Redesigning a minibinder against a Psychrosphaera flavodoxin domain

The target was a flavodoxin domain-containing protein from Psychrosphaera. Its site was a strongly acidic patch of loops and helices with a few hydrophobic side chains, met by two helices of a 64-residue minibinder.

Target: MIYIYVGTETGTAEYVADELIDVLNEHDLAHQLVENDELPDVNNGDIWLFCTSTHGAGEVPNNLKPIYNMLLSKDSLEGLKHLVIGLGDSSYDTFCHAAKAIHTTLINKGSASVSEPILADAMSDELPEDLIIPQFNALISDLS

Starting binder: GLEEELAAAQKELAALMEEEKALRAEYKAKGGTDPELKAQIKEVMAKEEEVFFRIEQLKLRIAQ

This is the structural model for those sequences.
Amino acid sequence: MIYIYVGTETGTAEYVADELIDVLNEHDLAHQLVENDELPDVNNGDIWLFCTSTHGAGEVPNNLKPIYNMLLSKDSLEGLKHLVIGLGDSSYDTFCHAAKAIHTTLINKGSASVSEPILADAMSDELPEDLIIPQFNALISDLS
Amino acid sequence: GLEEELAAAQKELAALMEEEKALRAEYKAKGGTDPELKAQIKEVMAKEEEVFFRIEQLKLRIAQ
């Protein structure tokens, strides 16, 4: 099962997550968008997919802070796989800090990343989904 | 007052988010390649960031 968590203040990361879900549906991959402040039990073969923006001082978006605090409190996430997708702006020192913080926490708790985080930079002329979706498609066989 | 400014900024952010949704729907419907629509989407996203920062500053001032 793929569990999807979205961190957003302005809605863009939510739009990107909708595009990710379209890709998962095209490949018949079972998934659930998690819209409450809950972490599922870790089962072997489960993947936690985080799609989050970074704002201001590099904090995790307000809607995702409860989940991030739960991650910090976990003793172990061994047996879990994850993938982190981040939206940020490289003109700031806090570029994708929320995504990087989640990824580092998951790694430190024993989760295995499907790949390096996929990061989209607002300084690019491209829309974030145009940077992210091709990379996500290239990883689809690793999500099954 | 600050509470009135906050409510106005929140309304502005919501309107920008709806505009972004509409522009993205038009962009996708036209094949996802129109450079003018892409530029408009990026401009709206930048405005959303500015308004979000103002909302956060207003919240801090009200909490003091």

All structures and binding effects here were computed, and would need experiments to confirm them.

The first mutant was Glu20Asp + Phe53Met. Binder Glu20, in helix 1, had hydrogen-bonded to target Thr12, while Phe53, in helix 2, had no lasting partner. With these changes, the binder was expected to bind more tightly, and it became the incumbent, the design on which further changes were made. Asp20 only grazed Thr12, and Met53 settled against target Gly56, perhaps repaying the lost bond.

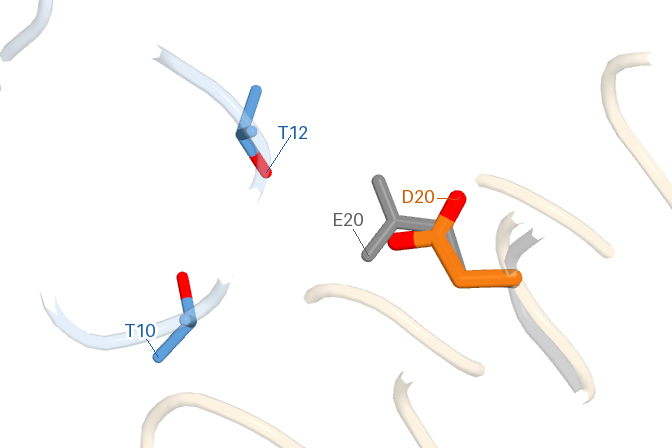
Glu20Asp beside target Thr10 and Thr12, with the old side chain gray, the new one orange and target residues blue. Dashes in these pictures mark polar contacts in a single prediction; the text counts only contacts that most of the models share.

Next came Met17Gln + Lys42Arg + Met53Lys. The methionines had rested on target Thr10 and Gly56, and Lys42 had bonded to the backbone of target Ala122 and Ser124. This mutant was predicted to bind more loosely than the incumbent. Gln17, Arg42 and Lys53 found polar partners in target Thr10, Asp125 and Tyr92, but these apparently did not replace the Ala122 and Gly56 contacts.

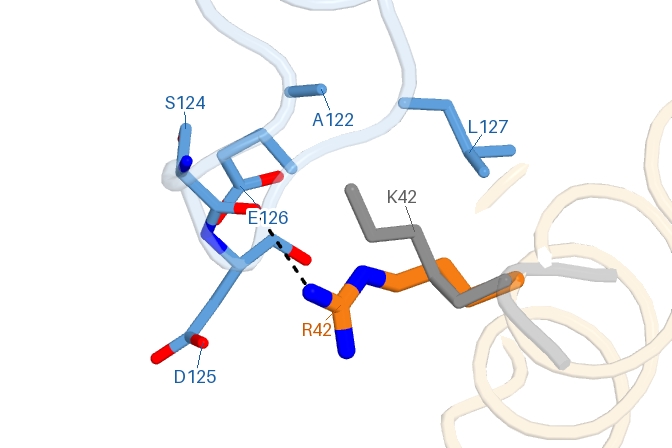
Lys42Arg near target Ala122, Ser124 and Asp125.

Tyr27Phe + Lys28Arg altered a ring lying against target Leu127 and a lysine salt-bridged to target Glu19 and Asp22. In their presence, modelled binding appeared unaffected, and the incumbent stayed. Phe27 kept the Leu127 contact, while Arg28 switched to target Glu129 and Asp130, plausibly an even trade.

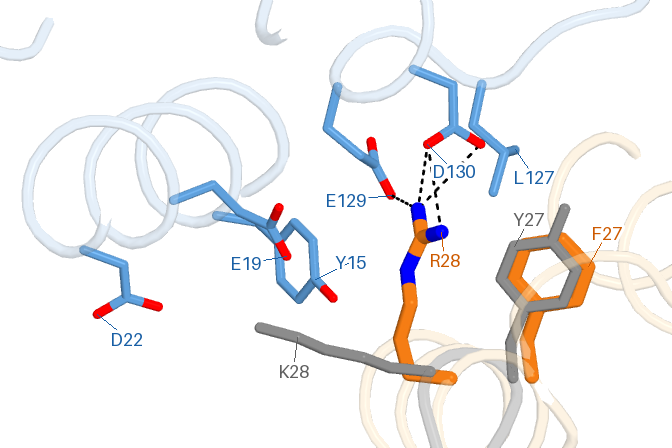
Tyr27Phe + Lys28Arg near target Glu19, Asp22, Leu127, Glu129 and Asp130.

Leu13Phe + Met53Lys + Glu56Asn replaced the methionine on target Gly56 and two peripheral residues: Leu13 had brushed target Glu9 and Thr10, and Glu56 target Asn62. With these in place, predicted engagement was far worse. Phe13 reached Thr10 and Lys53 bonded to target Tyr92, but binder Met17 and Glu48 left Thr10, possibly displaced by the ring.

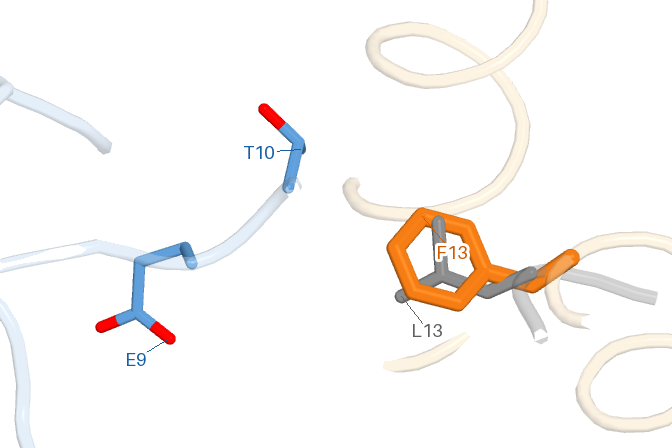
Leu13Phe beside target Glu9 and Thr10.

Leu13Met + Arg24Gln + Glu56Tyr changed the same peripheral pair and Arg24, which had leaned on target Tyr15 and paired with Glu129. Under these changes, the computed interface became much weaker. Met13 and Tyr56 met target Thr10 and Ala57, and Gln24 retained Tyr15 without the salt bridge. Losing positive charge beside so many acids was a likely cost.

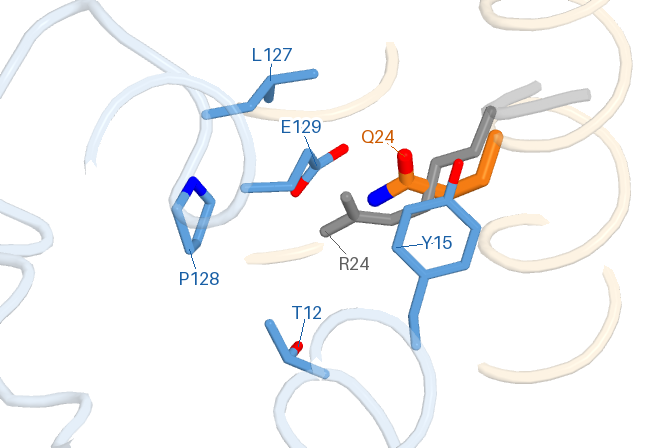
Arg24Gln near target Tyr15 and Glu129.

Arg24Ala + Ile41Val + Met45Arg removed that arginine and altered the helix 2 residues covering target Leu127 and Pro128. This variant was predicted to bind about as well as the incumbent and was not kept. Ala24 and Val41 still met Tyr15 and Leu127, while Arg45 took over the bridge to target Glu129, suggesting that either helix could supply the charge.

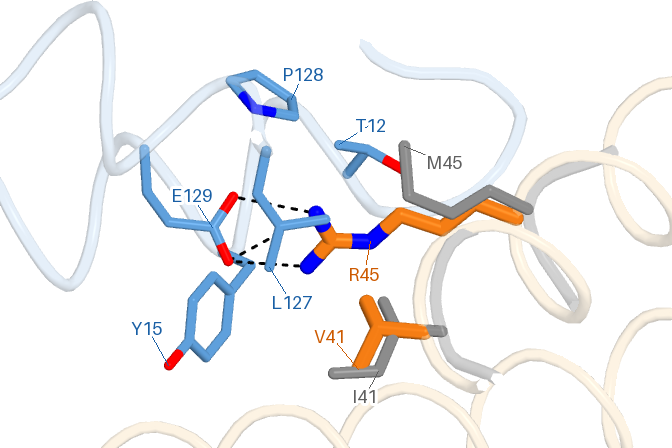
Ile41Val + Met45Arg near target Thr12, Leu127, Pro128 and Glu129.

Leu13Ile + Glu48Gln involved two neighbours of target Thr10, the glutamate making the firmer contact. With this pair, the binder was expected to bind less tightly. Ile13 remained marginal, and Gln48 added a hydrogen bond to the Thr10 backbone, so the contacts did not explain the decline.

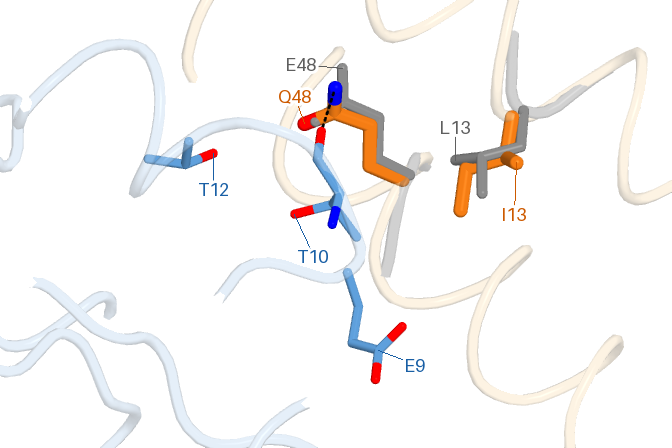
Leu13Ile + Glu48Gln beside target Glu9, Thr10 and Thr12.

Arg24Glu + Ile41His reversed the charge facing target Glu129 and replaced a hydrophobic partner of Leu127. The prediction flagged it as much looser than the incumbent. His41 kept Leu127 and hydrogen-bonded to target Tyr15, but Glu24 sat close to target Glu19 and Glu129, where repulsion probably dominated.

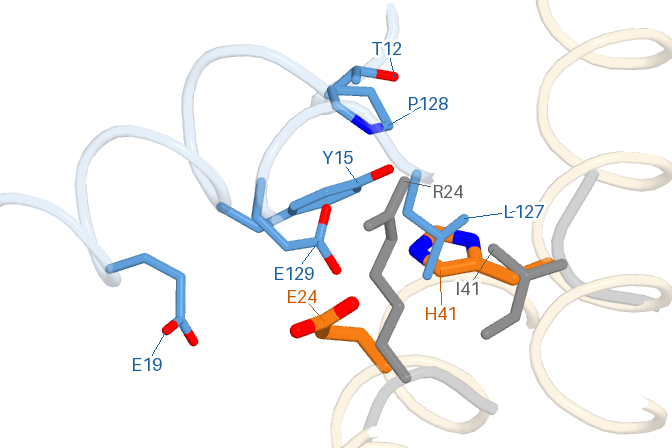
Arg24Glu + Ile41His near target Tyr15, Glu19, Leu127 and Glu129.

Asp20Lys + Glu48Ala + Glu49Lys removed the acids by target Thr12 and Thr10, along with Glu49, which had hydrogen-bonded to target His55. Modelled binding appeared greatly diminished. Lys20 bonded to both threonines and Lys49 turned to target Asp89 and Tyr92, but the His55 bond vanished and binder Met53 left target Gly56. Adding positive charge seemed a poor substitute for those contacts.

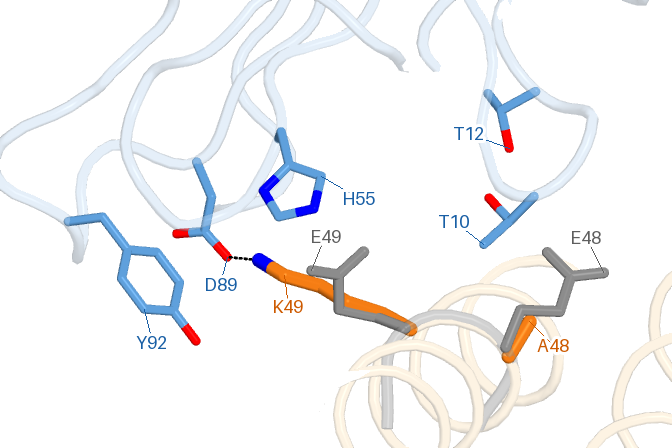
Glu48Ala + Glu49Lys near target Thr10, His55, Asp89 and Tyr92.

Leu13Asn + Tyr27Leu + Glu56Lys changed the peripheral pair and the ring on target Leu127. With these in place, the modelled target was engaged far less well. Leu27 scarcely reached Leu127, Asn13 had no stable partner, and binder Met17 came off target Thr10, suggesting poorer packing along helix 1.

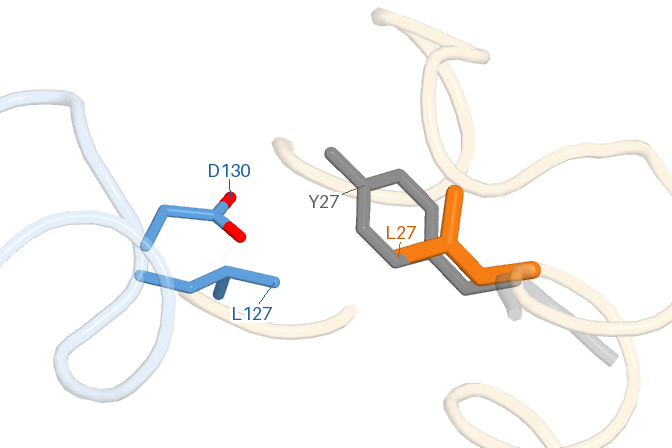
Tyr27Leu beside target Leu127 and Asp130.

Leu13Val + Lys28Arg shortened the leucine near target Thr10 and replaced the lysine bridging target Glu19 and Asp22. The interface was predicted to become weaker. Val13 lost touch, and this time Arg28 merely skimmed target Tyr15. The unreplaced salt bridges may have mattered, though so may the shorter valine.

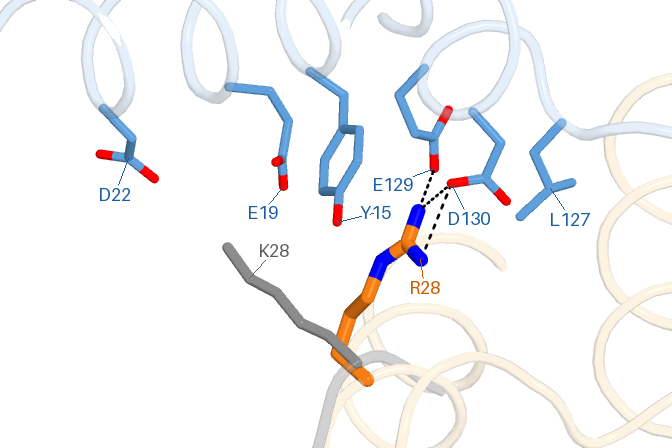
Lys28Arg near target Tyr15, Glu19 and Asp22.

Leu13Met + Met45Leu + Glu56Leu varied the peripheral pair and the methionine over target Pro128. This variant probably bound worse, according to the computation. Leu45 still covered Pro128, Met13 grazed target Thr10, and Leu56 had no consistent partner. Such small shifts offered no clear explanation.

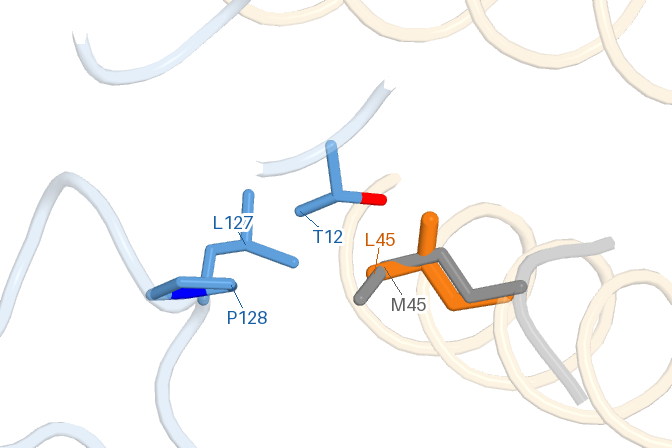
Met45Leu beside target Thr12, Leu127 and Pro128.

Arg24Leu + Ile41Val + Glu49Leu replaced the partners of target Glu129, Leu127 and His55. With these changes, the binder was expected to bind far less tightly. The new side chains lay against target Tyr15, Leu127 and His55, but hydrophobic contact apparently could not stand in for the salt bridge and hydrogen bond.

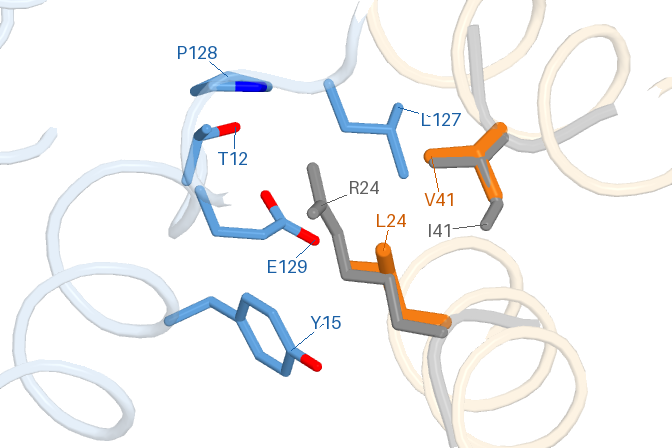
Arg24Leu + Ile41Val near target Tyr15, Leu127 and Glu129.

Lys42Ser + Glu48Thr shortened the lysine holding the target backbone at Ala122 and Ser124, and the glutamate on target Thr10. This mutant was flagged as looser in the prediction. Thr48 kept its contact, but Ser42, presumably too short, lost the backbone bonds. Binder Lys38 gained one to target Asp125, seemingly too little compensation.

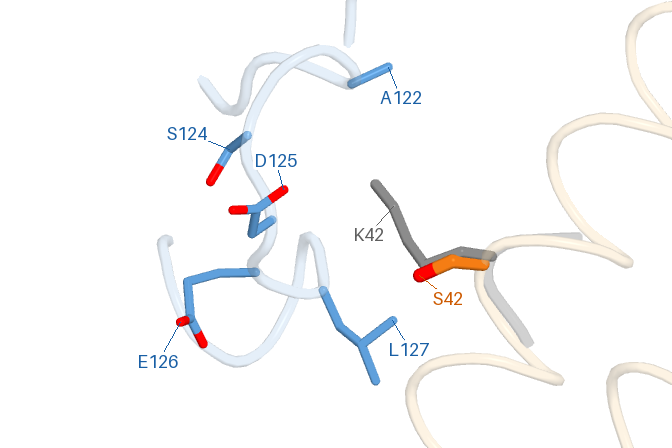
Lys42Ser near target Ala122, Ser124 and Leu127.

Glu49Ala + Phe52Tyr + Glu56Asp altered the hydrogen-bond partner of target His55, the ring spanning target Glu9, Thr10 and His55, and the acid near target Asn62. In their presence, computed binding appeared sharply reduced. Tyr52 preserved the ring's contacts, but Ala49, Asp56 and binder Met53 lost theirs. The missing His55 bond was again a suspect.

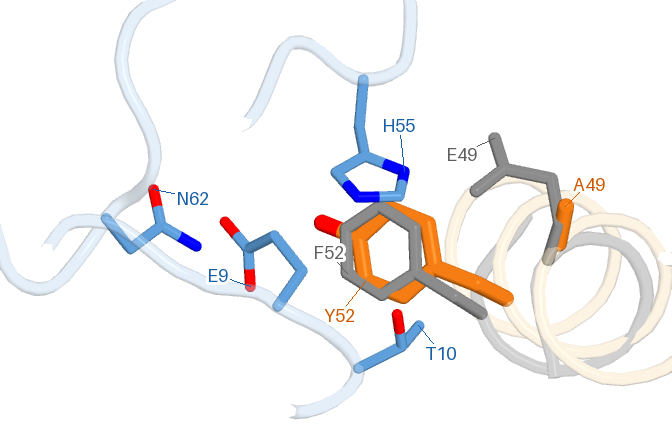
Glu49Ala + Phe52Tyr beside target Glu9, Thr10 and His55.

Lys28Glu + Glu48Val + Glu49Asp changed the lysine paired with target Glu19 and Asp22, and the glutamates at target Thr10 and His55. With these in place, predicted engagement was far worse than the incumbent's. Val48 stayed on Thr10, but Glu28 faced the like-charged Glu19 and Asp49 hardly reached His55. Repulsion and lost reach probably both contributed.

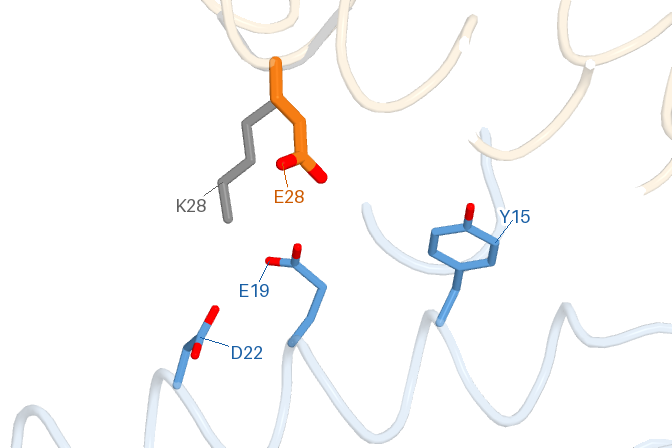
Lys28Glu near target Tyr15, Glu19 and Asp22.

Arg24Lys + Lys38Arg + Met45His exchanged the residues salt-bridged to target Glu129 and Glu126, and the methionine on target Pro128. Under these changes, the interface was predicted to become stronger, making this the new incumbent. Lys24 and Arg38 kept their contacts with target Tyr15 and Leu127 but lost the bridges, His45 only brushed target Thr12 and Pro128, and binder Lys28 released target Asp22. Binder Tyr27 gained a hydrogen bond to target Asp130, but several much poorer mutants had that too, so the contacts left the gain unexplained.

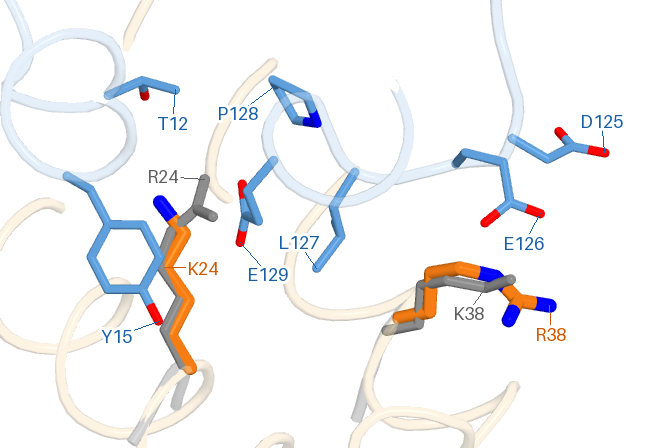
Arg24Lys + Lys38Arg near target Tyr15, Glu126, Leu127 and Glu129.

That mutant was the best overall. It carried Glu20Asp + Arg24Lys + Lys38Arg + Met45His + Phe53Met and was predicted to bind better than the start, through a confidently modelled interface.

Final binder: GLEEELAAAQKELAALMEEDKALKAEYKAKGGTDPELRAQIKEVHAKEEEVFMRIEQLKLRIAQ

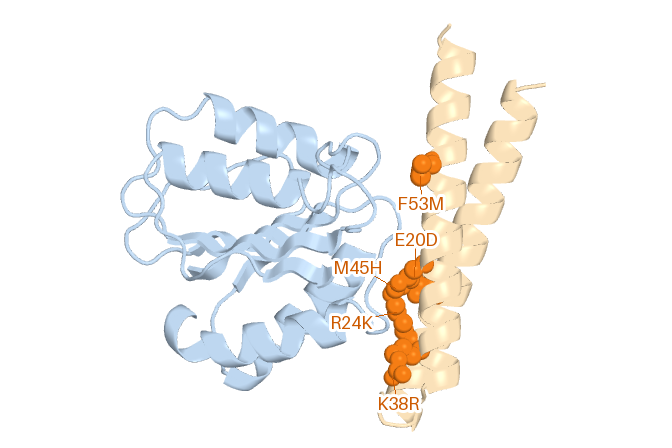
The final complex, with the target pale blue, the binder pale orange and side chains that differ from the start as orange spheres.

Because changes always came in groups, preferences at single positions remained inferences. Facing the target's acidic helices and nearby loop, the predictions favored positive binder side chains: Lys28 by target Glu19, Lys42 reaching the backbone of target Ala122, Ser124 and Glu126, and a basic residue at 24 or 45. They also favored surrounding target Leu127 with an aromatic ring at binder position 27, a long basic side chain at 38 and a branched hydrophobic one at 41.

Across the rest of the site, the favored designs kept binder Met17 and Glu48 on target Thr10, with binder Leu13 nearby, Phe52 over target Glu9 and His55, and Glu49 hydrogen-bonded to that histidine. Every mutant replacing Glu49 was predicted to be far worse. The predictions also argued against acids at binder positions 24 or 28, smaller side chains at 27 or 42, and assuming that an added hydrogen bond or salt bridge would repay the loss of an existing one.